# Reshaping a minibinder for a NUDIX protein

The target is a NUDIX domain-containing protein from Spirosomataceae, or possibly one domain of it: MKIRPAVAIIENEKILTMHYRYGGQDVYNLPGGNLEFGESLTLALTRELDEELGIKVEIGELMMVGEVHFPEPQKQTIHFIFEGQIIKGTPLLNPEHTSALAIRWIDIKELSSVNLYPNITKNLKEYLSGNLPDKYIGKLDQTWF

The starting design is a 63-residue minibinder: HPPPGPEWDDPLWKLEDPEIARQFLAALRDYLRSGGADLAVLNELFEDELARQREARARRRAQ

Predicted complex (target, then binder):
Amino acid sequence: MKIRPAVAIIENEKILTMHYRYGGQDVYNLPGGNLEFGESLTLALTRELDEELGIKVEIGELMMVGEVHFPEPQKQTIHFIFEGQIIKGTPLLNPEHTSALAIRWIDIKELSSVNLYPNITKNLKEYLSGNLPDKYIGKLDQTWF
Amino acid sequence: HPPPGPEWDDPLWKLEDPEIARQFLAALRDYLRSGGADLAVLNELFEDELARQREARARRRAQ
Repeated sequence: MKIRPAVAIIENEKILTMHYRYGGQDVYNLPGGNLEFGESLTLALTRELDEELGIKVEIGELMMVGEVHFPEPQKQTIHFIFEGQIIKGTPLLNPEHTSALAIRWIDIKELSSVNLYPNITKNLKEYLSGNLPDKYIGKLDQTWF
Repeated sequence: HPPPGPEWDDPLWKLEDPEIARQFLAALRDYLRSGGADLAVLNELFEDELARQREARARRRAQ
């Protein structure tokens, strides 16, 4: 089981994503990363955002925790989704630290038309409207290619 | 920031023991359902489970 902190940065009703192409599919990831040895969730997240995007982000509340299950047995990733706000810099891909194709600000209303990773579109809309009953949302319906 | 795929299998931050992983998820779920959202508590829950995994692994090597 792997742990992945990620951030929801929302500006002007758009969410910051990183565009990948995997297995012939366009996938839009929430910015995030892997923990290094001895790192906290929030330290890993602030380090990854600086490395990949050249931004300083204030990490806010935990929004939700979801599970992405892979086809292989016992493989799963637990995503911790935090609120975040850019306090310095403008997002710009650093090709030395990411293989993302582009940065994409996606209108939250259009999120259901893209392959979001982790696939939290429904739960994000519930959260933003004050209607998410539990932060532990369990297994996500994620297509993996 | 890593792409989705098999290269995500890094053992350094992986909960390898299925029972320890289940106990962590249960504790995490209970904390969140009680209305908990403190980042320090979340980090402590994670570090405690990693420490328990290291101890369990050390005991198996000593047997």

The binder has a long loop followed by two helices. The loop lies against target Lys2, Leu35, Phe70 and Trp144. Helix 1 covers a largely hydrophobic surface around target Met1, Ile78, Phe80 and Tyr136, while helix 2 meets target Ile3, Leu35, Ser40, Leu62 and Phe82.

All structures and binding outcomes here come from computation, not experiment. Each mutant is made from, and compared with, the current lead: the best design so far. Target residues are marked as such, and all others belong to the binder.

## 1. What does Glu47 to Gln do?

Glu47, in helix 2, only grazes target Glu39. The mutation is computed to be favorable, and this mutant becomes the current lead. Gln47 hydrogen-bonds to the backbone of target Glu39. The amide probably helps by supplying a donor and removing a negative charge beside an acidic residue.

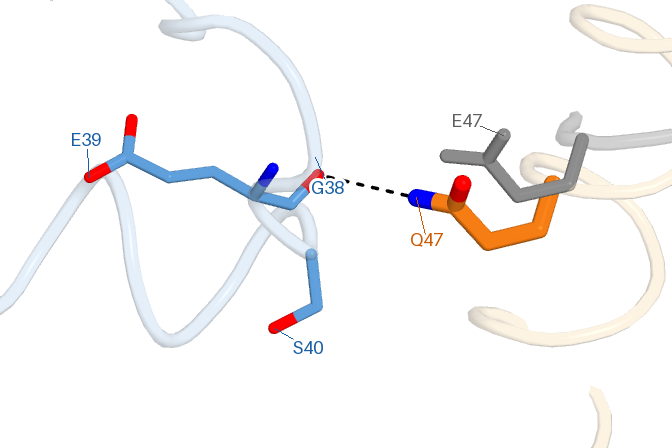
Glu47 (gray) to Gln (orange), with target Gly38, Glu39 and Ser40 in blue. Here and below, any dashes link polar atoms that lie close in one sampled model; the text follows the consensus of the predictions, so the two can differ.

## 2. What about Pro3 to Asn, Pro6 to Ile, Phe24 to Tyr and Leu25 to Lys?

In the loop, Pro3 brushes the target and Pro6 rests on target Tyr22 and Tyr117. In helix 1, Phe24 meets target Phe80, and Leu25 meets target Met1 and Ile78. The set is computed to be unfavorable, with no reliable binding pose. Lysine's charge may suit that hydrophobic surface poorly, but any of the four mutations could contribute.

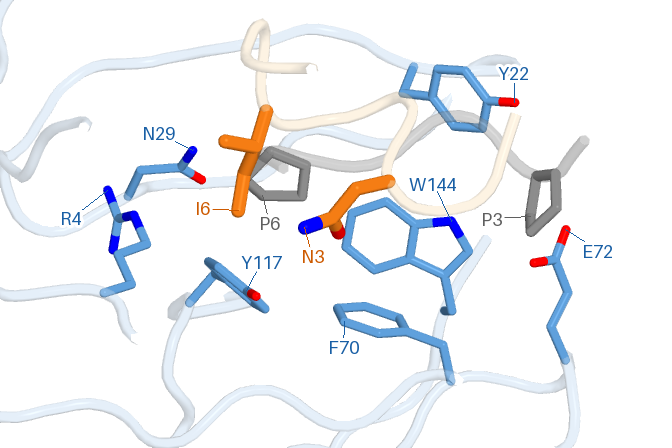
Pro6 to Ile and Pro3 to Asn, with target Tyr22, Glu72, Tyr117 and Trp144.

## 3. How does Phe46 to Ser fare?

Phe46, in helix 2, sits against target Ile3, Leu35 and Leu41. Serine here is computed to be unfavorable, and the binder cannot be placed with confidence. In this lead, the ring probably supplies hydrophobic packing that a small polar group cannot replace.

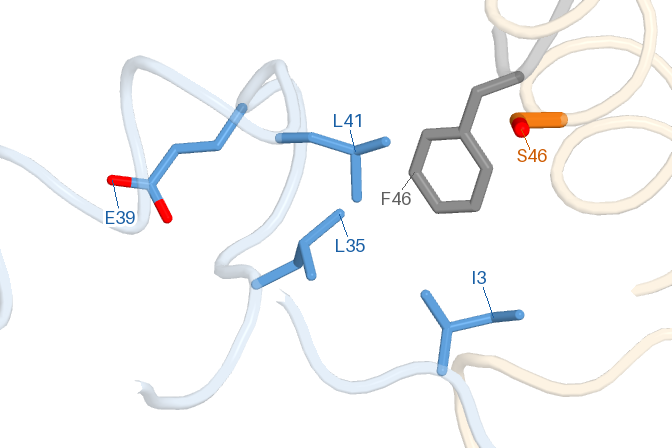
Phe46 to Ser, laid onto the earlier pose, with target Ile3, Leu35 and Leu41.

## 4. What follows from Glu7 to Asp and Arg29 to Glu?

The loop's Glu7 hydrogen-bonds to target Thr77 and Tyr117, and Arg29 in helix 1 lies on target Tyr136. Together, the mutations are computed to be unfavorable, leaving the pose uncertain. Aspartate's shorter reach or the charge reversal beside the tyrosine could be responsible.

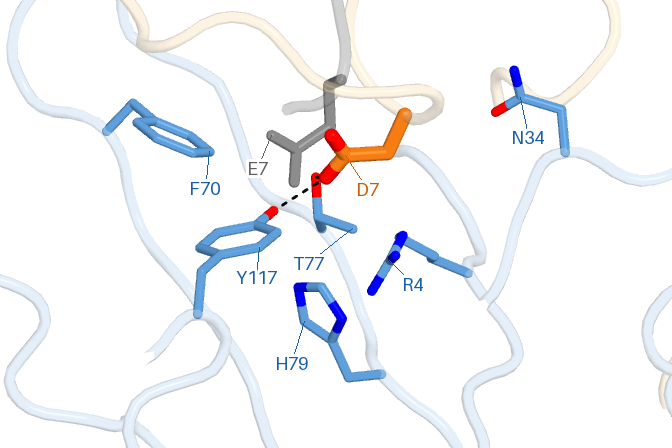
Glu7 to Asp, with target Phe70, Thr77 and Tyr117.

## 5. Do Asp9 to Ser and Leu12 to Asp matter?

Both sit in the loop, where Asp9 hydrogen-bonds to target Ser99 and Leu12 touches target Lys2 and Arg4. This pair is computed to be unfavorable. Ser9 merely skims target Lys2, and Asp12 finds no lasting partner, so the loop has probably loosened its hold.

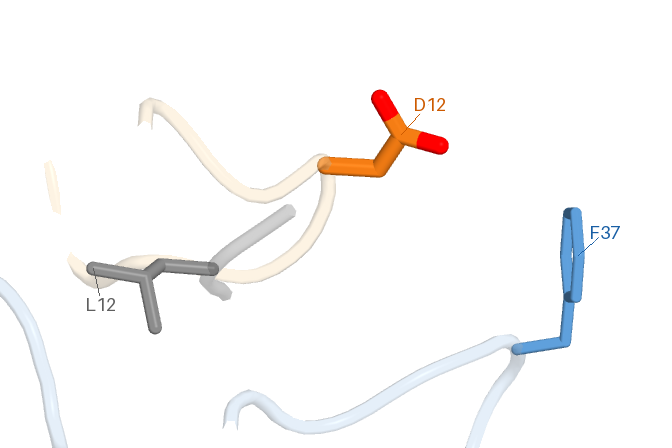
Leu12 to Asp, with the old binder laid onto the new pose near target Phe37.

## 6. How do Pro4 to Thr, Trp13 to Tyr, Ala21 to Ile and Leu39 to His combine?

In the loop, Pro4 touches target Tyr22, while Trp13 meets target Leu35 and shares a backbone hydrogen bond with target Ile3. On the helices, Ala21 faces target Met1 and Leu39 faces target Phe82. Computed to be favorable, all four are carried forward.

Thr4 loses its contact, Tyr13 lies on target Leu35 and Glu36, and Ile21 stays on target Met1. His39 keeps target Phe82, adds target Thr42 and hydrogen-bonds to the backbone of target Gly60. That bond or isoleucine's larger nonpolar surface may help, though neither is tested alone.

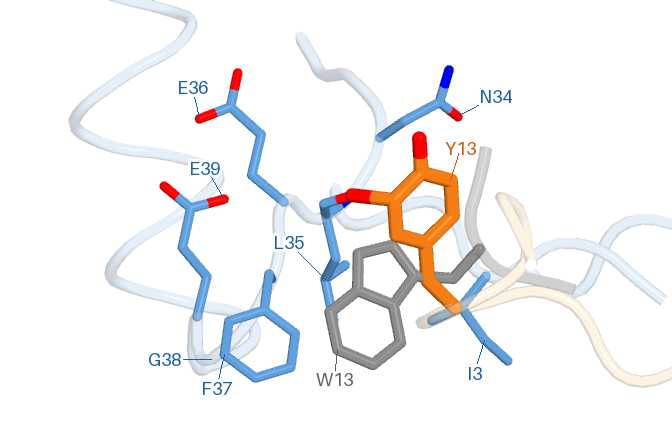
Trp13 to Tyr, with target Ile3, Leu35 and Glu36.

## 7. What happens with Lys14 to His and Arg33 to Lys?

The loop's Lys14 touches target Lys2, and Arg33 in helix 1 forms a salt bridge with target Asp134. The result is computed to be unfavorable. His14 keeps its contact, but Lys33 hardly reaches the aspartate, making the lost salt bridge a plausible cause.

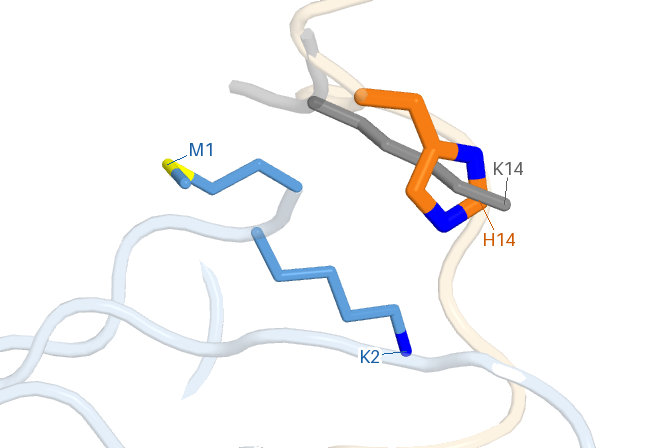
Lys14 to His, with target Met1 and Lys2.

## 8. What is the effect of Leu25 to Trp and Leu42 to Met?

Leu25 now contacts target Met1 and Glu67, while Leu42 in helix 2 contacts target Leu62. This mutant is computed to be strongly unfavorable and has no dependable pose. Tryptophan may be too bulky for its site, although methionine could share the blame.

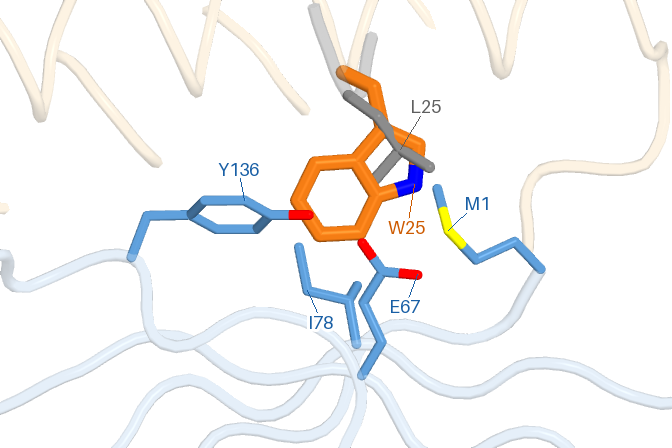
Leu25 to Trp, with target Met1, Glu67, Ile78 and Tyr136.

## 9. What about Tyr13 to Phe, Leu25 to Val, Arg33 to Lys and Asn43 to Arg?

Tyr13 meets target Leu35 and Glu36, Leu25 meets target Met1 and Glu67, and Arg33 pairs with target Asp134. Asn43, in helix 2, hydrogen-bonds to the backbone of target Leu41. Changing all four is computed to be strongly unfavorable. With no trustworthy pose, the cause is unclear, though both packing and polar contacts may suffer.

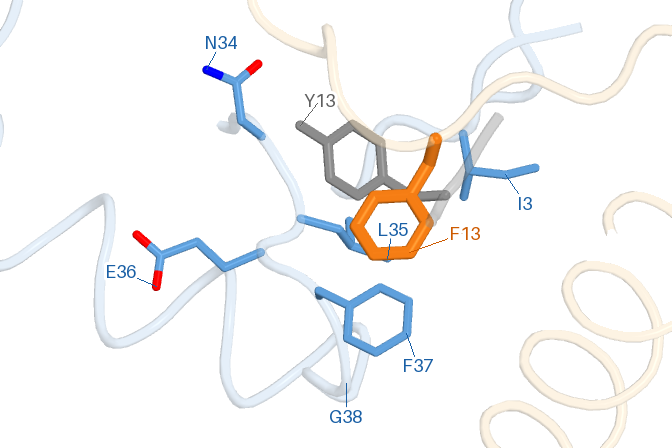
Tyr13 to Phe, with target Leu35 and Glu36.

## 10. Does Leu12 to Val make a difference?

In the current lead, Leu12 has no consistent target contact. The mutation is computed to be neutral, so leucine stays. Val12 just brushes target Phe37, probably too lightly to matter.

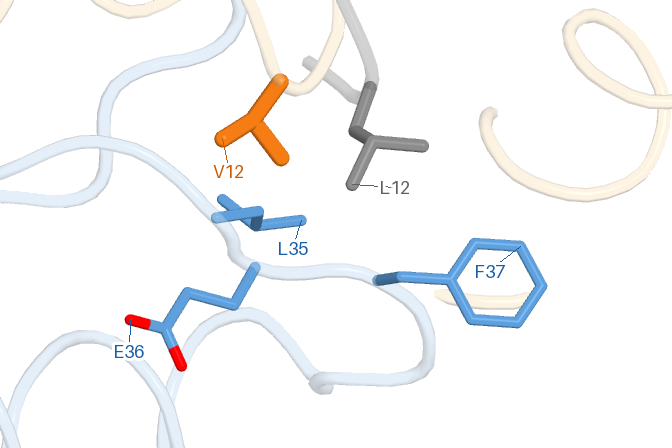
Leu12 to Val, with the old binder laid onto the new pose near target Leu35, Glu36 and Phe37.

## 11. What do Thr4 to Pro and Glu49 to Tyr do?

Neither Thr4 in the loop nor Glu49 in helix 2 holds a steady contact. The pair is computed to be favorable and joins the current lead. Pro4 returns to target Tyr22, and Tyr49 settles on target Met1, so added nonpolar contact is a likely reason. The pose also shifts, bringing Trp8 onto target Phe70 and Lys75, and Tyr13 onto that same lysine.

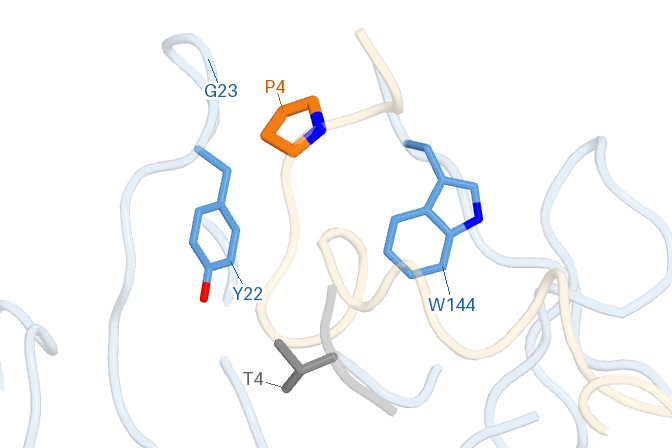
Thr4 to Pro, with the old binder laid onto the new pose near target Tyr22 and Trp144.

## 12. How do Asp9 to Thr and Phe24 to Asp fare?

Asp9 now has no regular partner, whereas Phe24 rests on target Met1 and Ile3. These mutations are computed to be strongly unfavorable. Neither new residue holds on to the target. The likelier culprit is Asp24, which puts a charge where a ring covered hydrophobic side chains.

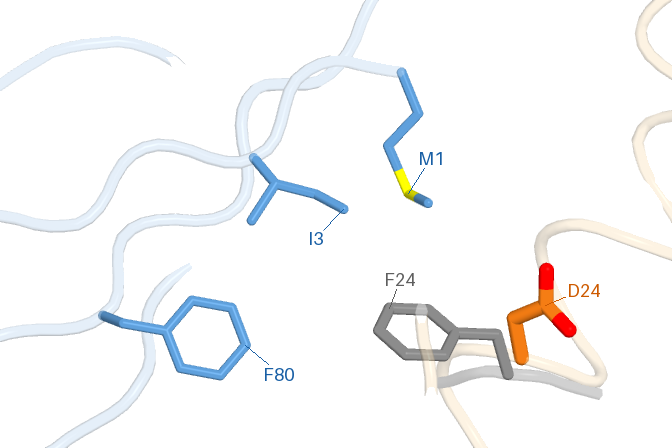
Phe24 to Asp, with target Met1, Ile3 and Phe80.

## 13. What comes of Tyr13 to Phe and Leu42 to Phe?

Tyr13 lies along target Lys75, and Leu42 against target Leu62. The double mutant is computed to be unfavorable. Phe13 moves to target Met1 and Lys2, while Phe42 keeps the same partner. These contacts do not clearly explain the decline.

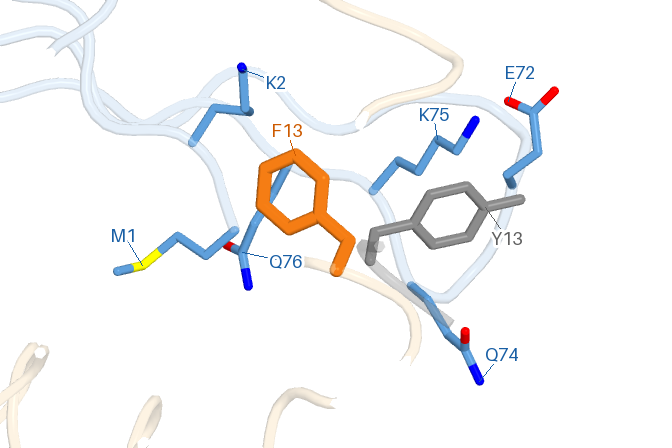
Tyr13 to Phe, with target Met1, Lys2 and Lys75.

## 14. What happens with His39 to Leu and Phe46 to Ser?

His39 touches target Thr42 and Phe82 and bonds to the backbone of target Gly60. Phe46 covers target Ile3 and Leu35. The combination is computed to be strongly favorable and becomes the current lead.

Leu39 keeps the packing without the hydrogen bond, and Ser46 makes only glancing contacts. The pose shifts again, with Gln47 gaining target Phe37 and a hydrogen bond to the backbone of target Glu36. Ser46 alone was unfavorable in mutant 3, so context seems to matter. A smaller residue may now let helix 2 reseat, but its effect cannot be separated from that of Leu39.

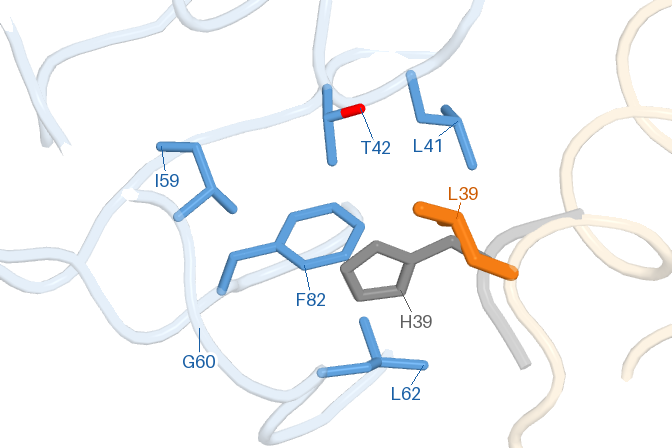
His39 to Leu, with target Thr42, Gly60 and Phe82.

## 15. Do Pro6 to Gly and Asn43 to Asp matter?

Pro6 rests on target Tyr22, while Asn43 touches target Ser40 and bonds to the backbone of target Leu41. Computed to be neutral, the pair is not kept. Asp43 preserves both contacts. Gly6 lets go of the tyrosine, but Pro3 takes its place, which may compensate.

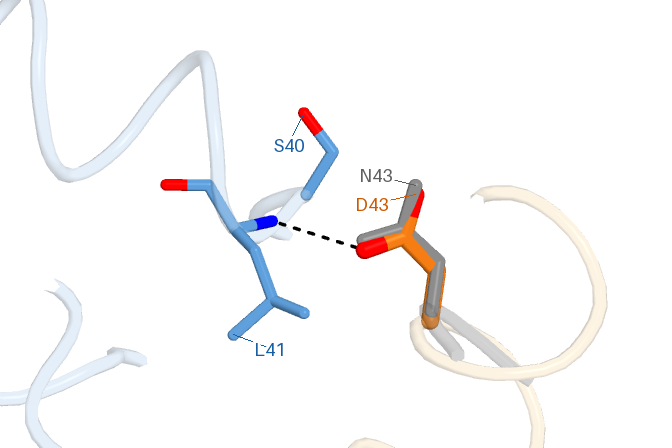
Asn43 to Asp, with target Ser40 and Leu41.

## 16. How does Tyr13 to Trp compare?

Tyr13 now lies against target Pro73 and Lys75. Tryptophan is computed to do about as well, and tyrosine stays. Trp13 has the same partners, suggesting that either ring can cover this patch.

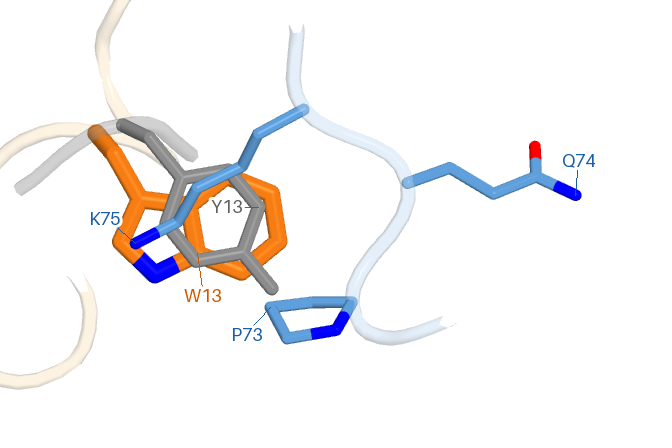
Tyr13 to Trp, with target Pro73, Gln74 and Lys75.

## 17. What does Arg29 to Lys do?

Arg29 leans on target Tyr136. This mutation is computed to be neutral, leaving the current lead unchanged. Lys29 keeps the contact, probably because either long, positively charged side chain can lie along the ring.

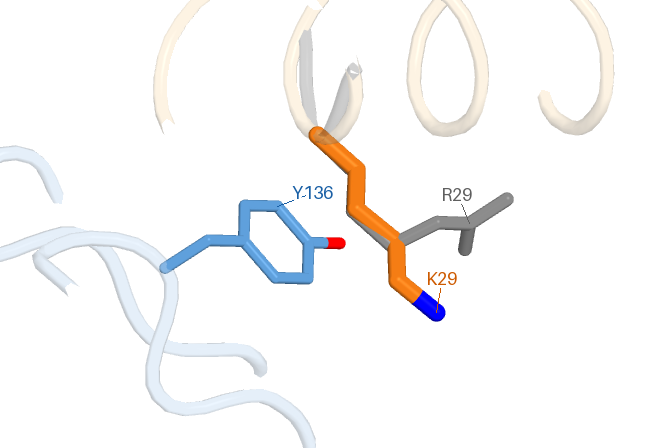
Arg29 to Lys, with target Tyr136.

## Which design ranks highest?

Mutant 14 is the best overall: HPPPGPEWDDPLYKLEDPEIIRQFLAALRDYLRSGGADLAVLNELSQDYLARQREARARRRAQ

It differs from the start by Trp13 to Tyr, Ala21 to Ile, Phe46 to Ser, Glu47 to Gln and Glu49 to Tyr. It is computed to be far more favorable than the start, with a confidently predicted interface.

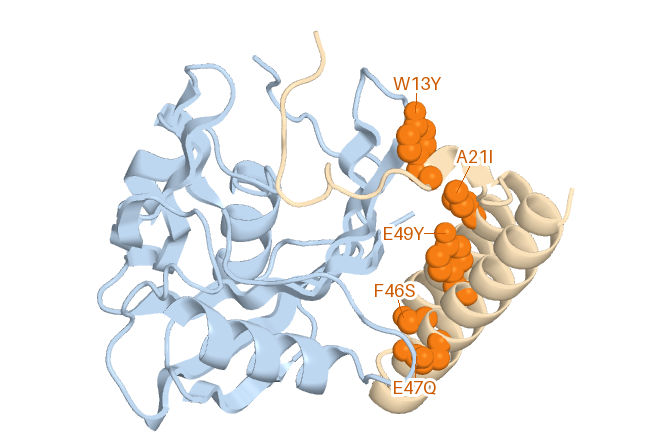
The final complex, with the target pale blue, the binder pale orange and side chains that differ from the start as orange spheres.

## What does this target want from a binder?

The predictions favor a hydrophobic face on helix 1, where Ile21, Phe24 and Leu25 surround target Met1, and Leu28 and Leu32 meet target Tyr136. Nearby, arginine or lysine serves at position 29, while arginine appears preferable at 33, beside target Asp134.

On helix 2, they favor nonpolar packing from Leu39 on target Phe82, and from Tyr49 and Leu50 around target Ile3. Polar side chains at 43 and 47 hydrogen-bond to the target's backbone, and Gln47 is the only improvement isolated by a single mutation. In the loop, Trp8 covers target Phe70, and either tyrosine or tryptophan suits position 13.

The predictions argue against charge at 24, replacing Leu25 with lysine, tryptophan or valine, and phenylalanine at 13, though each appears only alongside other mutations. Position 46 depends on its setting: serine is unfavorable in an early lead yet belongs to the best design, so it should be judged together with its neighbors and the pose.